How can a binder grip a surface where acidic and basic side chains crowd around a small nonpolar patch? That is the problem posed by this site, formed by helices and neighbouring loops of a TyrR-like helix-turn-helix domain-containing protein from Halomonas.

Target sequence: MPSGSPAPLVAPLAPEENLKQYLERLECEALQALCHTLPSTYAIAKRLGISQSSVVRRLQRYGIKVTK

Starting binder, a nanobody: EVQLLESGGGLVQAGDSLRLSCAASGRTSRIFAMGWFRQAPGKEREFVAAIAWRNDNTYYADSVKGRFTISRDNAKNTVYLQMNSLKPEDTAIYYCAANLSPVVEDYYKAEAYKYWGQGTQVTVSS

Backbone model:
């Protein structure tokens, strides 16, 4: 992009992506970013408004390792 | 648009080693995993190995664990399959593939891979 235009926070739908793939990419990226910034899966659960067990299942789905 | 180019196939004897390469070019920024599949005559294409692009986690079919190693060059969009202790049963066309899904379960499924190379023949004689 030319200078003076901020990049989108989330990349738009790519031409080769269907809706399912797009939403999976967004969720994966969000979880990865939250793992970088928050200290625990409990903190991530609070931030996302879902159960901690749901966070753990989603991290496993995307192969994201939580490191402290 | 991603283009995949395999190389390194050939004819070898049982017990030998062979290394396959796959160079990816084009719009590679959306790749989440690269994988190798193989197809023997009269059989369905089967999963061999995959590597996750973000963290280099690796995944293998049970039939190749301990013998094959998938890796990549961090500076290049190139994936390797080191095949040791080759058996006649490993004879197949080997295909490189690129996956746009971040879901680990999709790394094992040929139908989840969007882009495919043309394949390279590996023949293992007794």
């Amino acid at each position: 992009m030319p200078s003076g235009s901020p990049a989108p926070l989330v990349a738009p739908l790519a031409p080769e992506e269907n809706l399912k793939q797009y939403l999976e990419r967004l969720e994966c990226e969000a979880l990865q970013a939250l793992c970088h910034t928050l200290p625990s899966t409990y903190a991530i659960a609070k931030r996302l408004g879902i159960s901690q067990s749901s966070v753990v299942r989603r991290l496993q789905r995307y192969g994201i390792k939580v490191t402290k | 648009e991603v283009q995949l180019l395999e190389s390194g196939g050939g004819l070898v004897q049982a017990g030998d080693s062979l290394r396959l390469s796959c160079a990816a070019s084009g719009r590679t920024s959306r790749i989440f995993a690269m994988g190798w599949f193989r197809q023997a005559p009269g059989k369905e294409r089967e999963f061999v190995a995959a590597i996750a692009w973000r963290n280099d986690n690796t995944y293998y079919a049970d039939s190749v664990k301990g013998r094959f190693t998938i890796s990549r060059d961090n500076a290049k969009n190139t994936v390797y399959l080191q095949m040791n202790s080759l058996k006649p049963e490993d004879t197949a066309i080997y295909y490189c593939a690129a996956n746009l899904s971040p879901v680990v379960e999709d790394y094992y499924k040929a139908e989840a891979y969007k882009y495919w190379g043309q394949g390279t023949q590996v023949t293992v004689s007794s």

All structures and binding effects here are computed, so experiments might show something different. Numbering is sequential along each chain, not by an antibody scheme. Mutations are in the binder, whose binding loops are CDR1, CDR2 and CDR3. Each mutant is made from, and compared with, the parent sequence, meaning the best design so far.

## Mutant 1

Problem: V103 in CDR3 rests against target E24, R61 and Y62. True or false: V103H would cost the binder some binding.

Solution: True; the predicted loss is large. No reliable bound arrangement emerges, perhaps because the larger, more polar histidine fits poorly in valine's place.

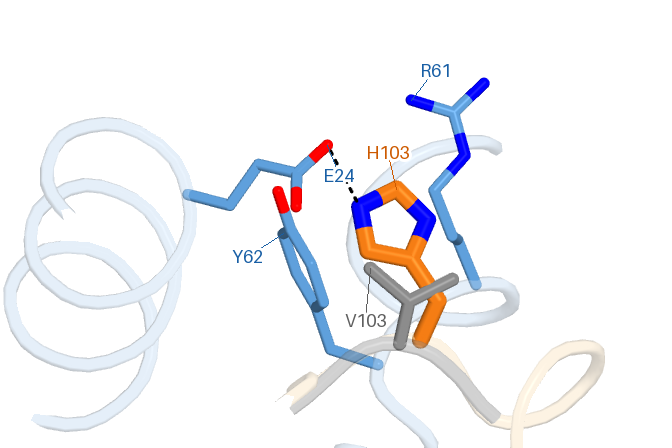
V103H beside target E24, R61 and Y62, with the old side chain gray, the new one orange and target residues blue. The close-ups each come from a single predicted structure, whose polar contacts are dashed; the discussion ignores those that don't recur across predictions.

## Mutant 2

Problem: R30 in CDR1 touches target A14 and forms a salt bridge with E16, while D106 in CDR3 lies near the target's similarly charged E24. Would R30Q+D106L disrupt binding?

Solution: No, predicted binding looks undisturbed, and the parent sequence stays. Q30 hydrogen-bonds to the backbone of target P15, and L106 makes no lasting contact. Relief from repulsion may offset the lost salt bridge.

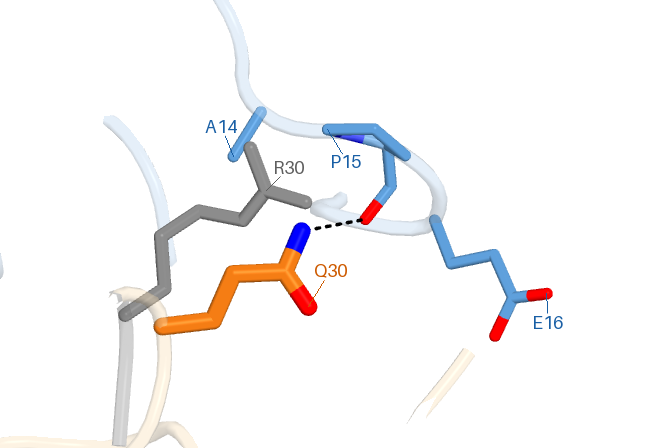
R30Q beside target A14, P15 and E16.

## Mutant 3

Problem: R54 in CDR2 touches target Q32. In CDR3, V104 lies against target R61 and Y62, with a backbone hydrogen bond to R61, and D106 is near E24. Does R54M+V104D+D106K bind more tightly than the parent sequence?

Solution: No; predicted binding is far weaker. The binder cannot be placed reliably. A charge replacing the nonpolar V104 is one plausible cause.

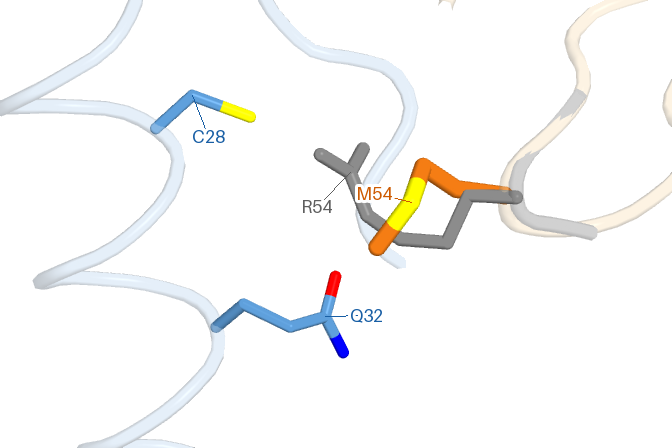
R54M, overlaid on the parent's pose, beside target C28 and Q32.

## Mutant 4

Problem: F32 in CDR1 leans on target R25, and D106 sits near target E24. Would one anticipate F32Q+D106K to bind less well than the parent sequence?

Solution: No; better binding is predicted, and both mutations are carried forward. K106 forms a salt bridge with target E24, despite the target's nearby K20. Binder Q32 only grazes R25, while R30 gains a salt bridge to target E17 and a hydrogen bond to the P12 backbone. Turning repulsion into attraction probably helps, though neither mutation is tested alone.

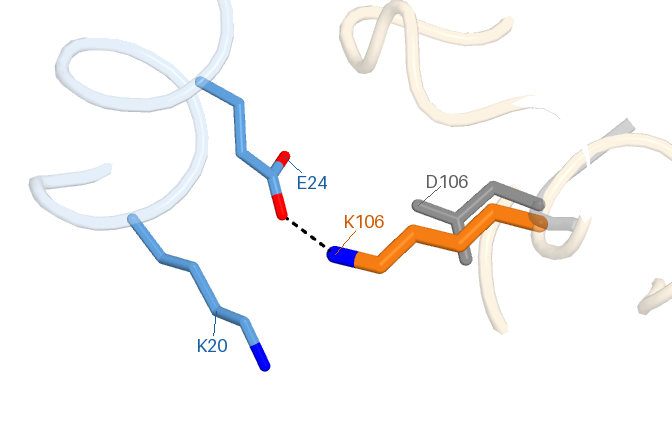
D106K beside target K20 and E24.

## Mutant 5

Problem: R54 now touches target C28 and Q32 and pairs with E29, while V103 meets target E24, R61 and Y62. Is complex formation favoured or disfavoured by R54K+V103D?

Solution: Strongly disfavoured, by prediction. K54 holds no stable contact. D103 forms a salt bridge with target R61 but also lies near E24, so repulsion and the lost arginine contacts may outweigh that gain.

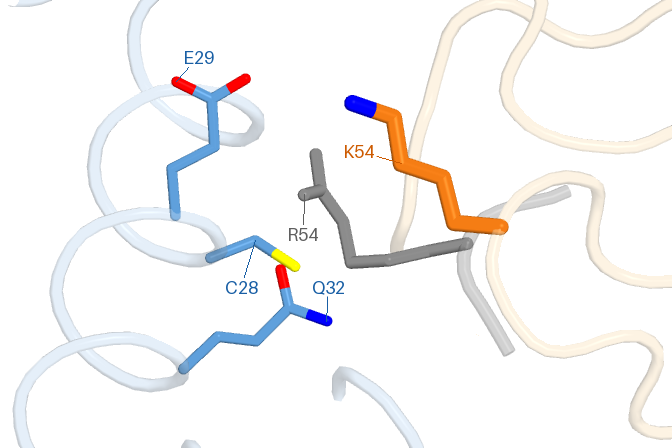
R54K beside target C28, E29 and Q32.

## Mutant 6

Problem: R27 in CDR1 lies against target P15 and forms a salt bridge with E16. True or false: R27N would cost some binding.

Solution: True, predicted binding falls. N27 only brushes target E16, and binder R30 and L100 lose some packing. The short, neutral asparagine apparently lacks the reach and charge this acidic loop favours.

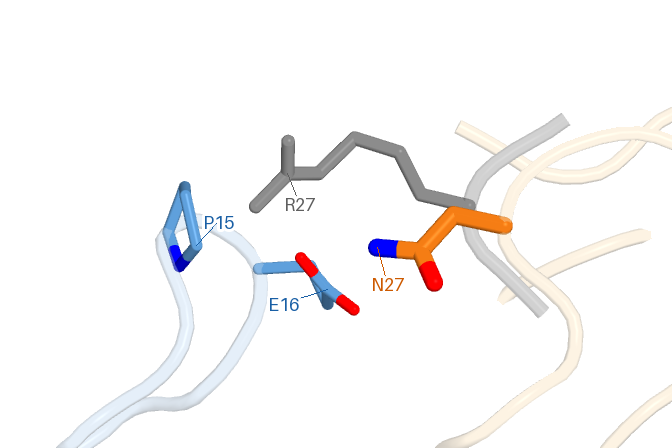
R27N beside target P15 and E16.

## Mutant 7

Problem: R54 engages target C28, E29 and Q32, V103 meets target E24, R61 and Y62, and Y115 in CDR3 grazes target E16. Would R54Y+V103P+Y115W disrupt binding?

Solution: Yes, severe disruption is predicted, with no dependable structure for the complex. Tyrosine removes a charge and proline may distort CDR3, but their effects cannot be separated from the tryptophan's.

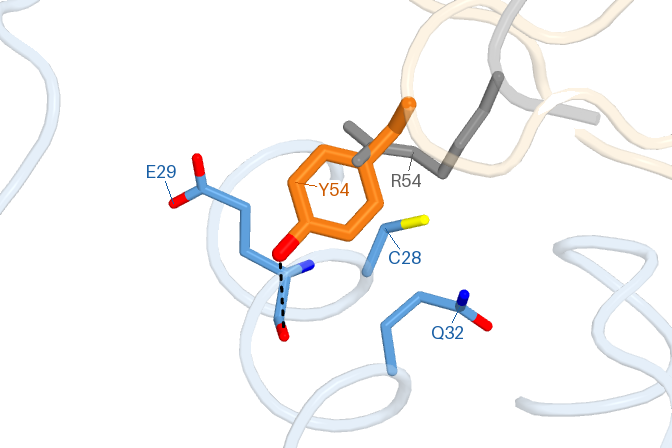
R54Y beside target C28, E29 and Q32.

## Mutant 8

Problem: Binder Q32 grazes target R25, and R54 engages target C28, E29 and Q32. K114 in CDR3 hydrogen-bonds to the backbone of target E16. Does Q32W+R54S+K114Y bind more tightly than the parent sequence?

Solution: No; modelled binding is weaker. W32 covers target R25, C28 and E29, and Y114 rests on E16, but the salt bridges from binder positions 27 and 54 disappear. Aromatic packing seems a poor exchange for these charge pairs.

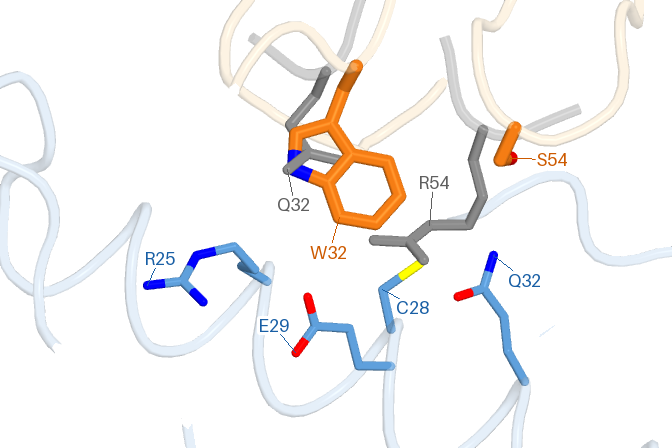
Q32W+R54S beside target R25, C28, E29 and Q32.

## Mutant 9

Problem: In CDR3, L100 touches target E16 and Q21, S101 hydrogen-bonds to target E24, and V104 contacts target Y62 and the R61 backbone. Would one anticipate weaker binding from L100Y+S101H+V104E?

Solution: Yes, much weaker binding is expected. The binder's placement is uncertain, so contacts offer no explanation, though three larger side chains may crowd the loop.

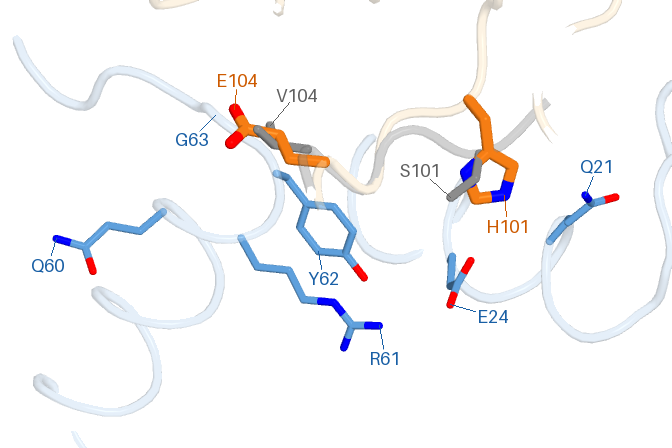
S101H+V104E beside target Q21, E24, Q60, R61, Y62 and G63.

## Mutant 10

Problem: W53 in CDR2, and N99 and Y107 in CDR3, make no persistent target contact. Is complex formation favoured or disfavoured by W53L+N99G+Y107F?

Solution: Favoured, according to the prediction, and all three mutations join the parent sequence. The new residues make no persistent contact either, leaving the gain unexplained. A change in loop shape or flexibility is possible.

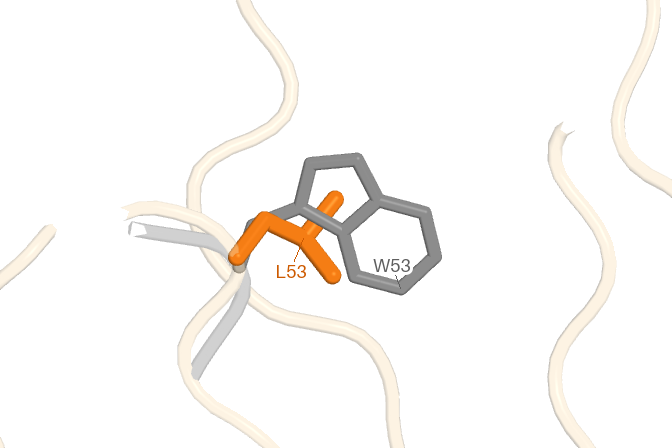
W53L, with no target residue near enough to draw.

## Mutant 11

Problem: N55 in CDR2 grazes target G63, V104 contacts target R61 and Y62, and K106 pairs with target E24. True or false: N55W+V104Q+K106Y would cost some binding.

Solution: True, computed binding declines. W55 reaches target C28, Q32 and I64. Q104 keeps the backbone bond and adds a hydrogen bond to target Q60, while Y106 makes one to target K20. These additions apparently fail to repay the lost E24 salt bridge and valine's packing on Y62.

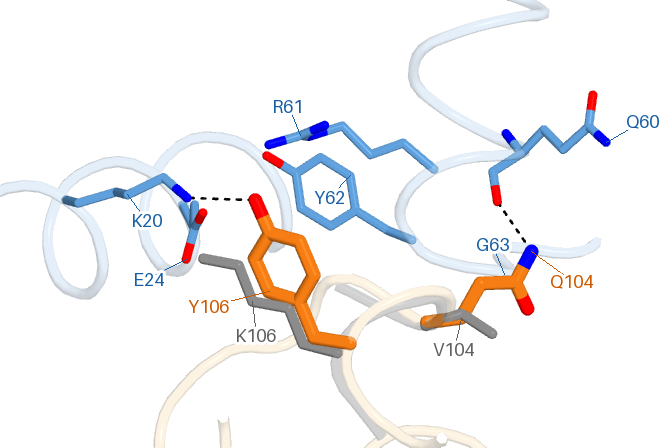
V104Q+K106Y beside target K20, E24, Q60, R61, Y62 and G63.

## Mutant 12

Problem: N55 makes only glancing contact with target G63. Would N55Q disrupt binding?

Solution: No, it enhances predicted binding and is carried forward. Q55 lies against target C28 and hydrogen-bonds to the Y62 backbone. Binder R54 trades a hydrogen bond with target Q32 for packing on E29. One extra methylene probably brings the amide within reach of its partner.

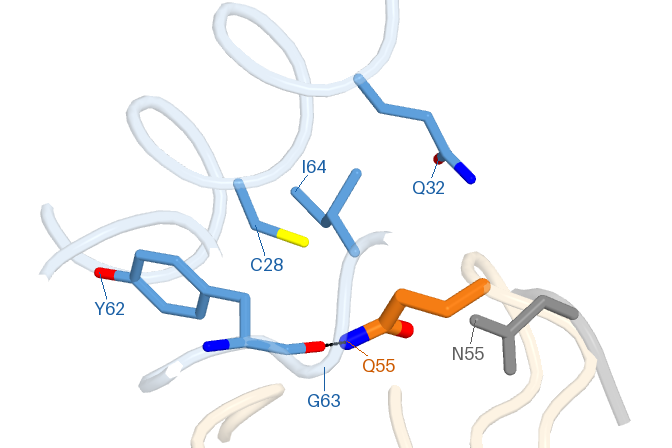
N55Q beside target C28, Q32, Y62, G63 and I64.

## Mutant 13

Problem: In CDR3, S101 bonds to target E24, P102 nestles among target E24, R25, C28 and Y62, and V104 contacts target R61 and Y62. Does S101E+P102L+V104L bind more tightly than the parent sequence?

Solution: No; predicted binding is far weaker, and no trustworthy complex emerges. Glutamate may repel target E24, while the leucines may spoil a compact fit.

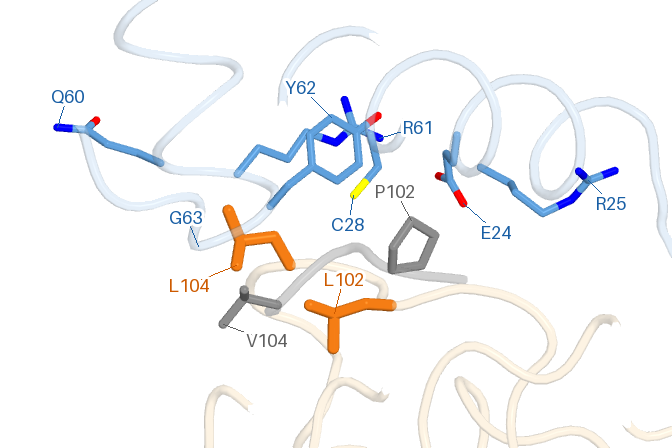
P102L+V104L, overlaid on the parent's pose, beside target E24, R25, C28, R61 and Y62.

## Mutant 14

Problem: L100 lies across target E16, E17 and Q21, and V104 contacts target R61 and Y62. Would one anticipate L100G+V104T to bind less well?

Solution: Yes, a large loss is predicted, with the binder's position unresolved. Glycine removes a side chain and threonine swaps a methyl for a hydroxyl, so reduced nonpolar packing is a likely cause.

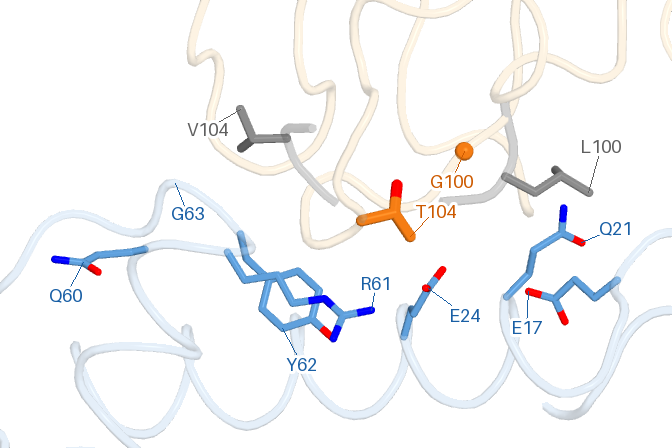
L100G+V104T, overlaid on the parent's pose, beside target E17, Q21, E24, R61 and Y62.

## Mutant 15

Problem: R30 touches target A11, A14 and R25, bonds to the P12 backbone and pairs with E17. L100 touches target E16, E17 and Q21, and K106 pairs with target E24. Is complex formation favoured or disfavoured by R30L+L100M+K106N?

Solution: Disfavoured, as modelled. L30 and M100 retain some packing, but the bond to target P12 and both salt bridges vanish. Removing two positive charges that face glutamates probably contributes.

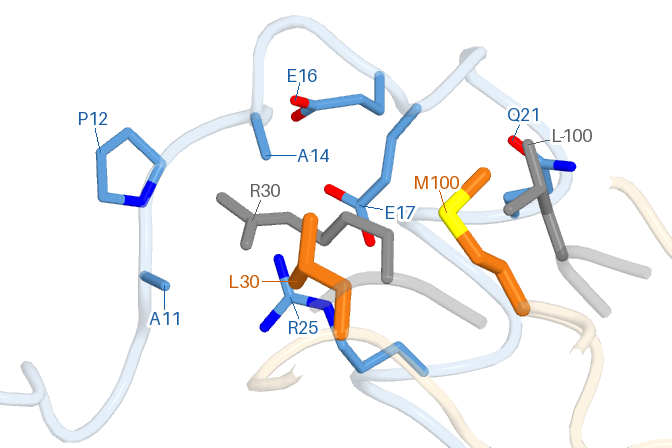
R30L+L100M beside target A11, P12, A14, E16, E17, Q21 and R25.

## Mutant 16

Problem: R30 spans the target loop from A11 to E17, R54 engages target C28 and E29, and V104 contacts target R61 and Y62. True or false: R30W+R54K+V104Y would cost some binding.

Solution: True, predicted binding drops sharply. W30 touches target A14, P15 and R25, and K54 bonds to target Q32, but neither forms a salt bridge. Y104 stays on target R61 yet leaves Y62. The losses probably add up, and charge alone seems insufficient at position 54.

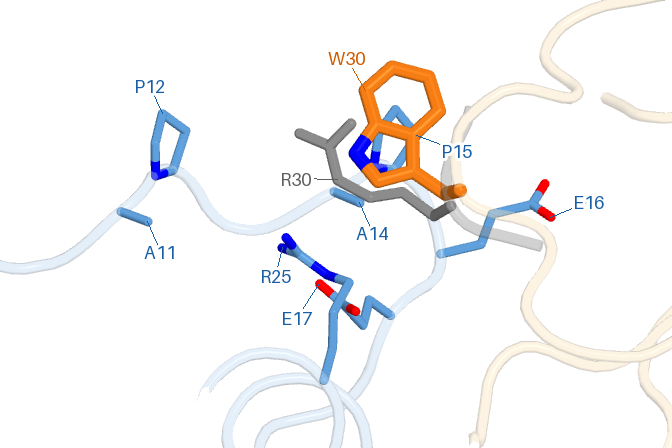
R30W beside target A11, P12, A14, P15, E16, E17 and R25.

## Mutant 17

Problem: K106 pairs with target E24 near K20, and K114 bonds to the backbone of target E16. Would K106D+K114A disrupt binding?

Solution: Yes, predicted binding is badly disrupted. D106 again faces target E24, A114 holds no contact, and binder R30 loses its salt bridge to E17. This supports a preference for positive charge at 106, although K114A may share the blame.

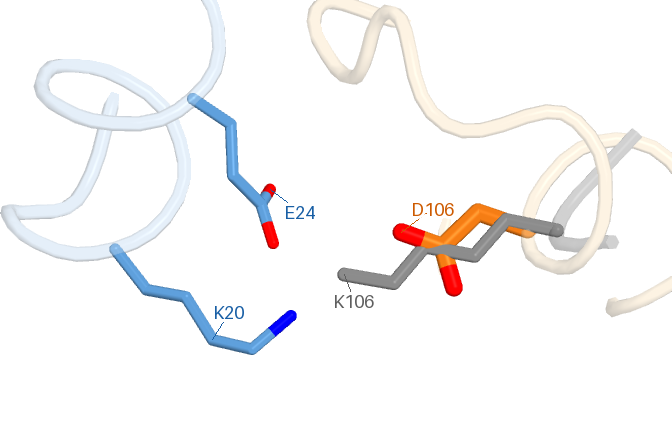
K106D beside target K20 and E24.

## What the target wants

The best design carries F32Q+W53L+N55Q+N99G+D106K+Y107F. It has a confidently modelled interface and is predicted to bind far better than the starting nanobody.

Final sequence: EVQLLESGGGLVQAGDSLRLSCAASGRTSRIQAMGWFRQAPGKEREFVAAIALRQDNTYYADSVKGRFTISRDNAKNTVYLQMNSLKPEDTAIYYCAAGLSPVVEKFYKAEAYKYWGQGTQVTVSS

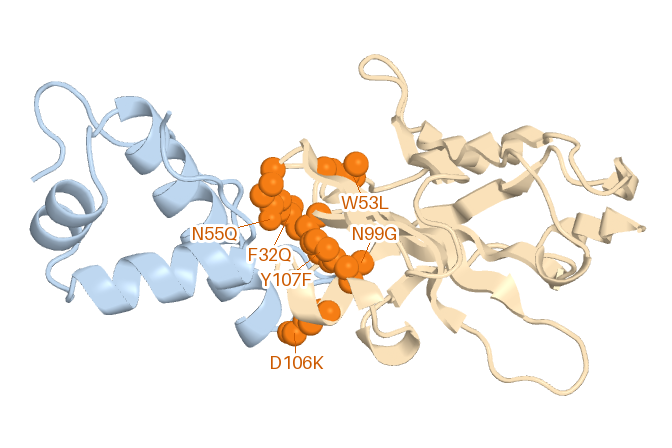
The whole final complex, with the target pale blue, the binder pale orange and side chains that differ from the start as orange spheres.

The predictions favour a compact, largely nonpolar CDR3 core. Binder P102, V103 and V104 gather around target Y62, with V104 bonding to the R61 backbone. Alongside them, L100 supplies packing and S101 offers a small hydroxyl side chain to target E24. Every mutant altering this stretch fares worse, although only V103H is tested alone.

Around that core, they favour long, positive side chains facing the target's glutamates: R27 near E16, R30 at E17, R54 at E29, K106 at E24 and K114 at the E16 backbone. Of these, only R27 is tested separately. Glutamine is preferred to asparagine at binder position 55, where it reaches target C28 and Y62. Binder L53, G99 and F107 help as a group without lasting target contact.

The predictions argue against adding bulk or charge to the core, placing an acid beside target E24, or giving up salt bridges for aromatic packing.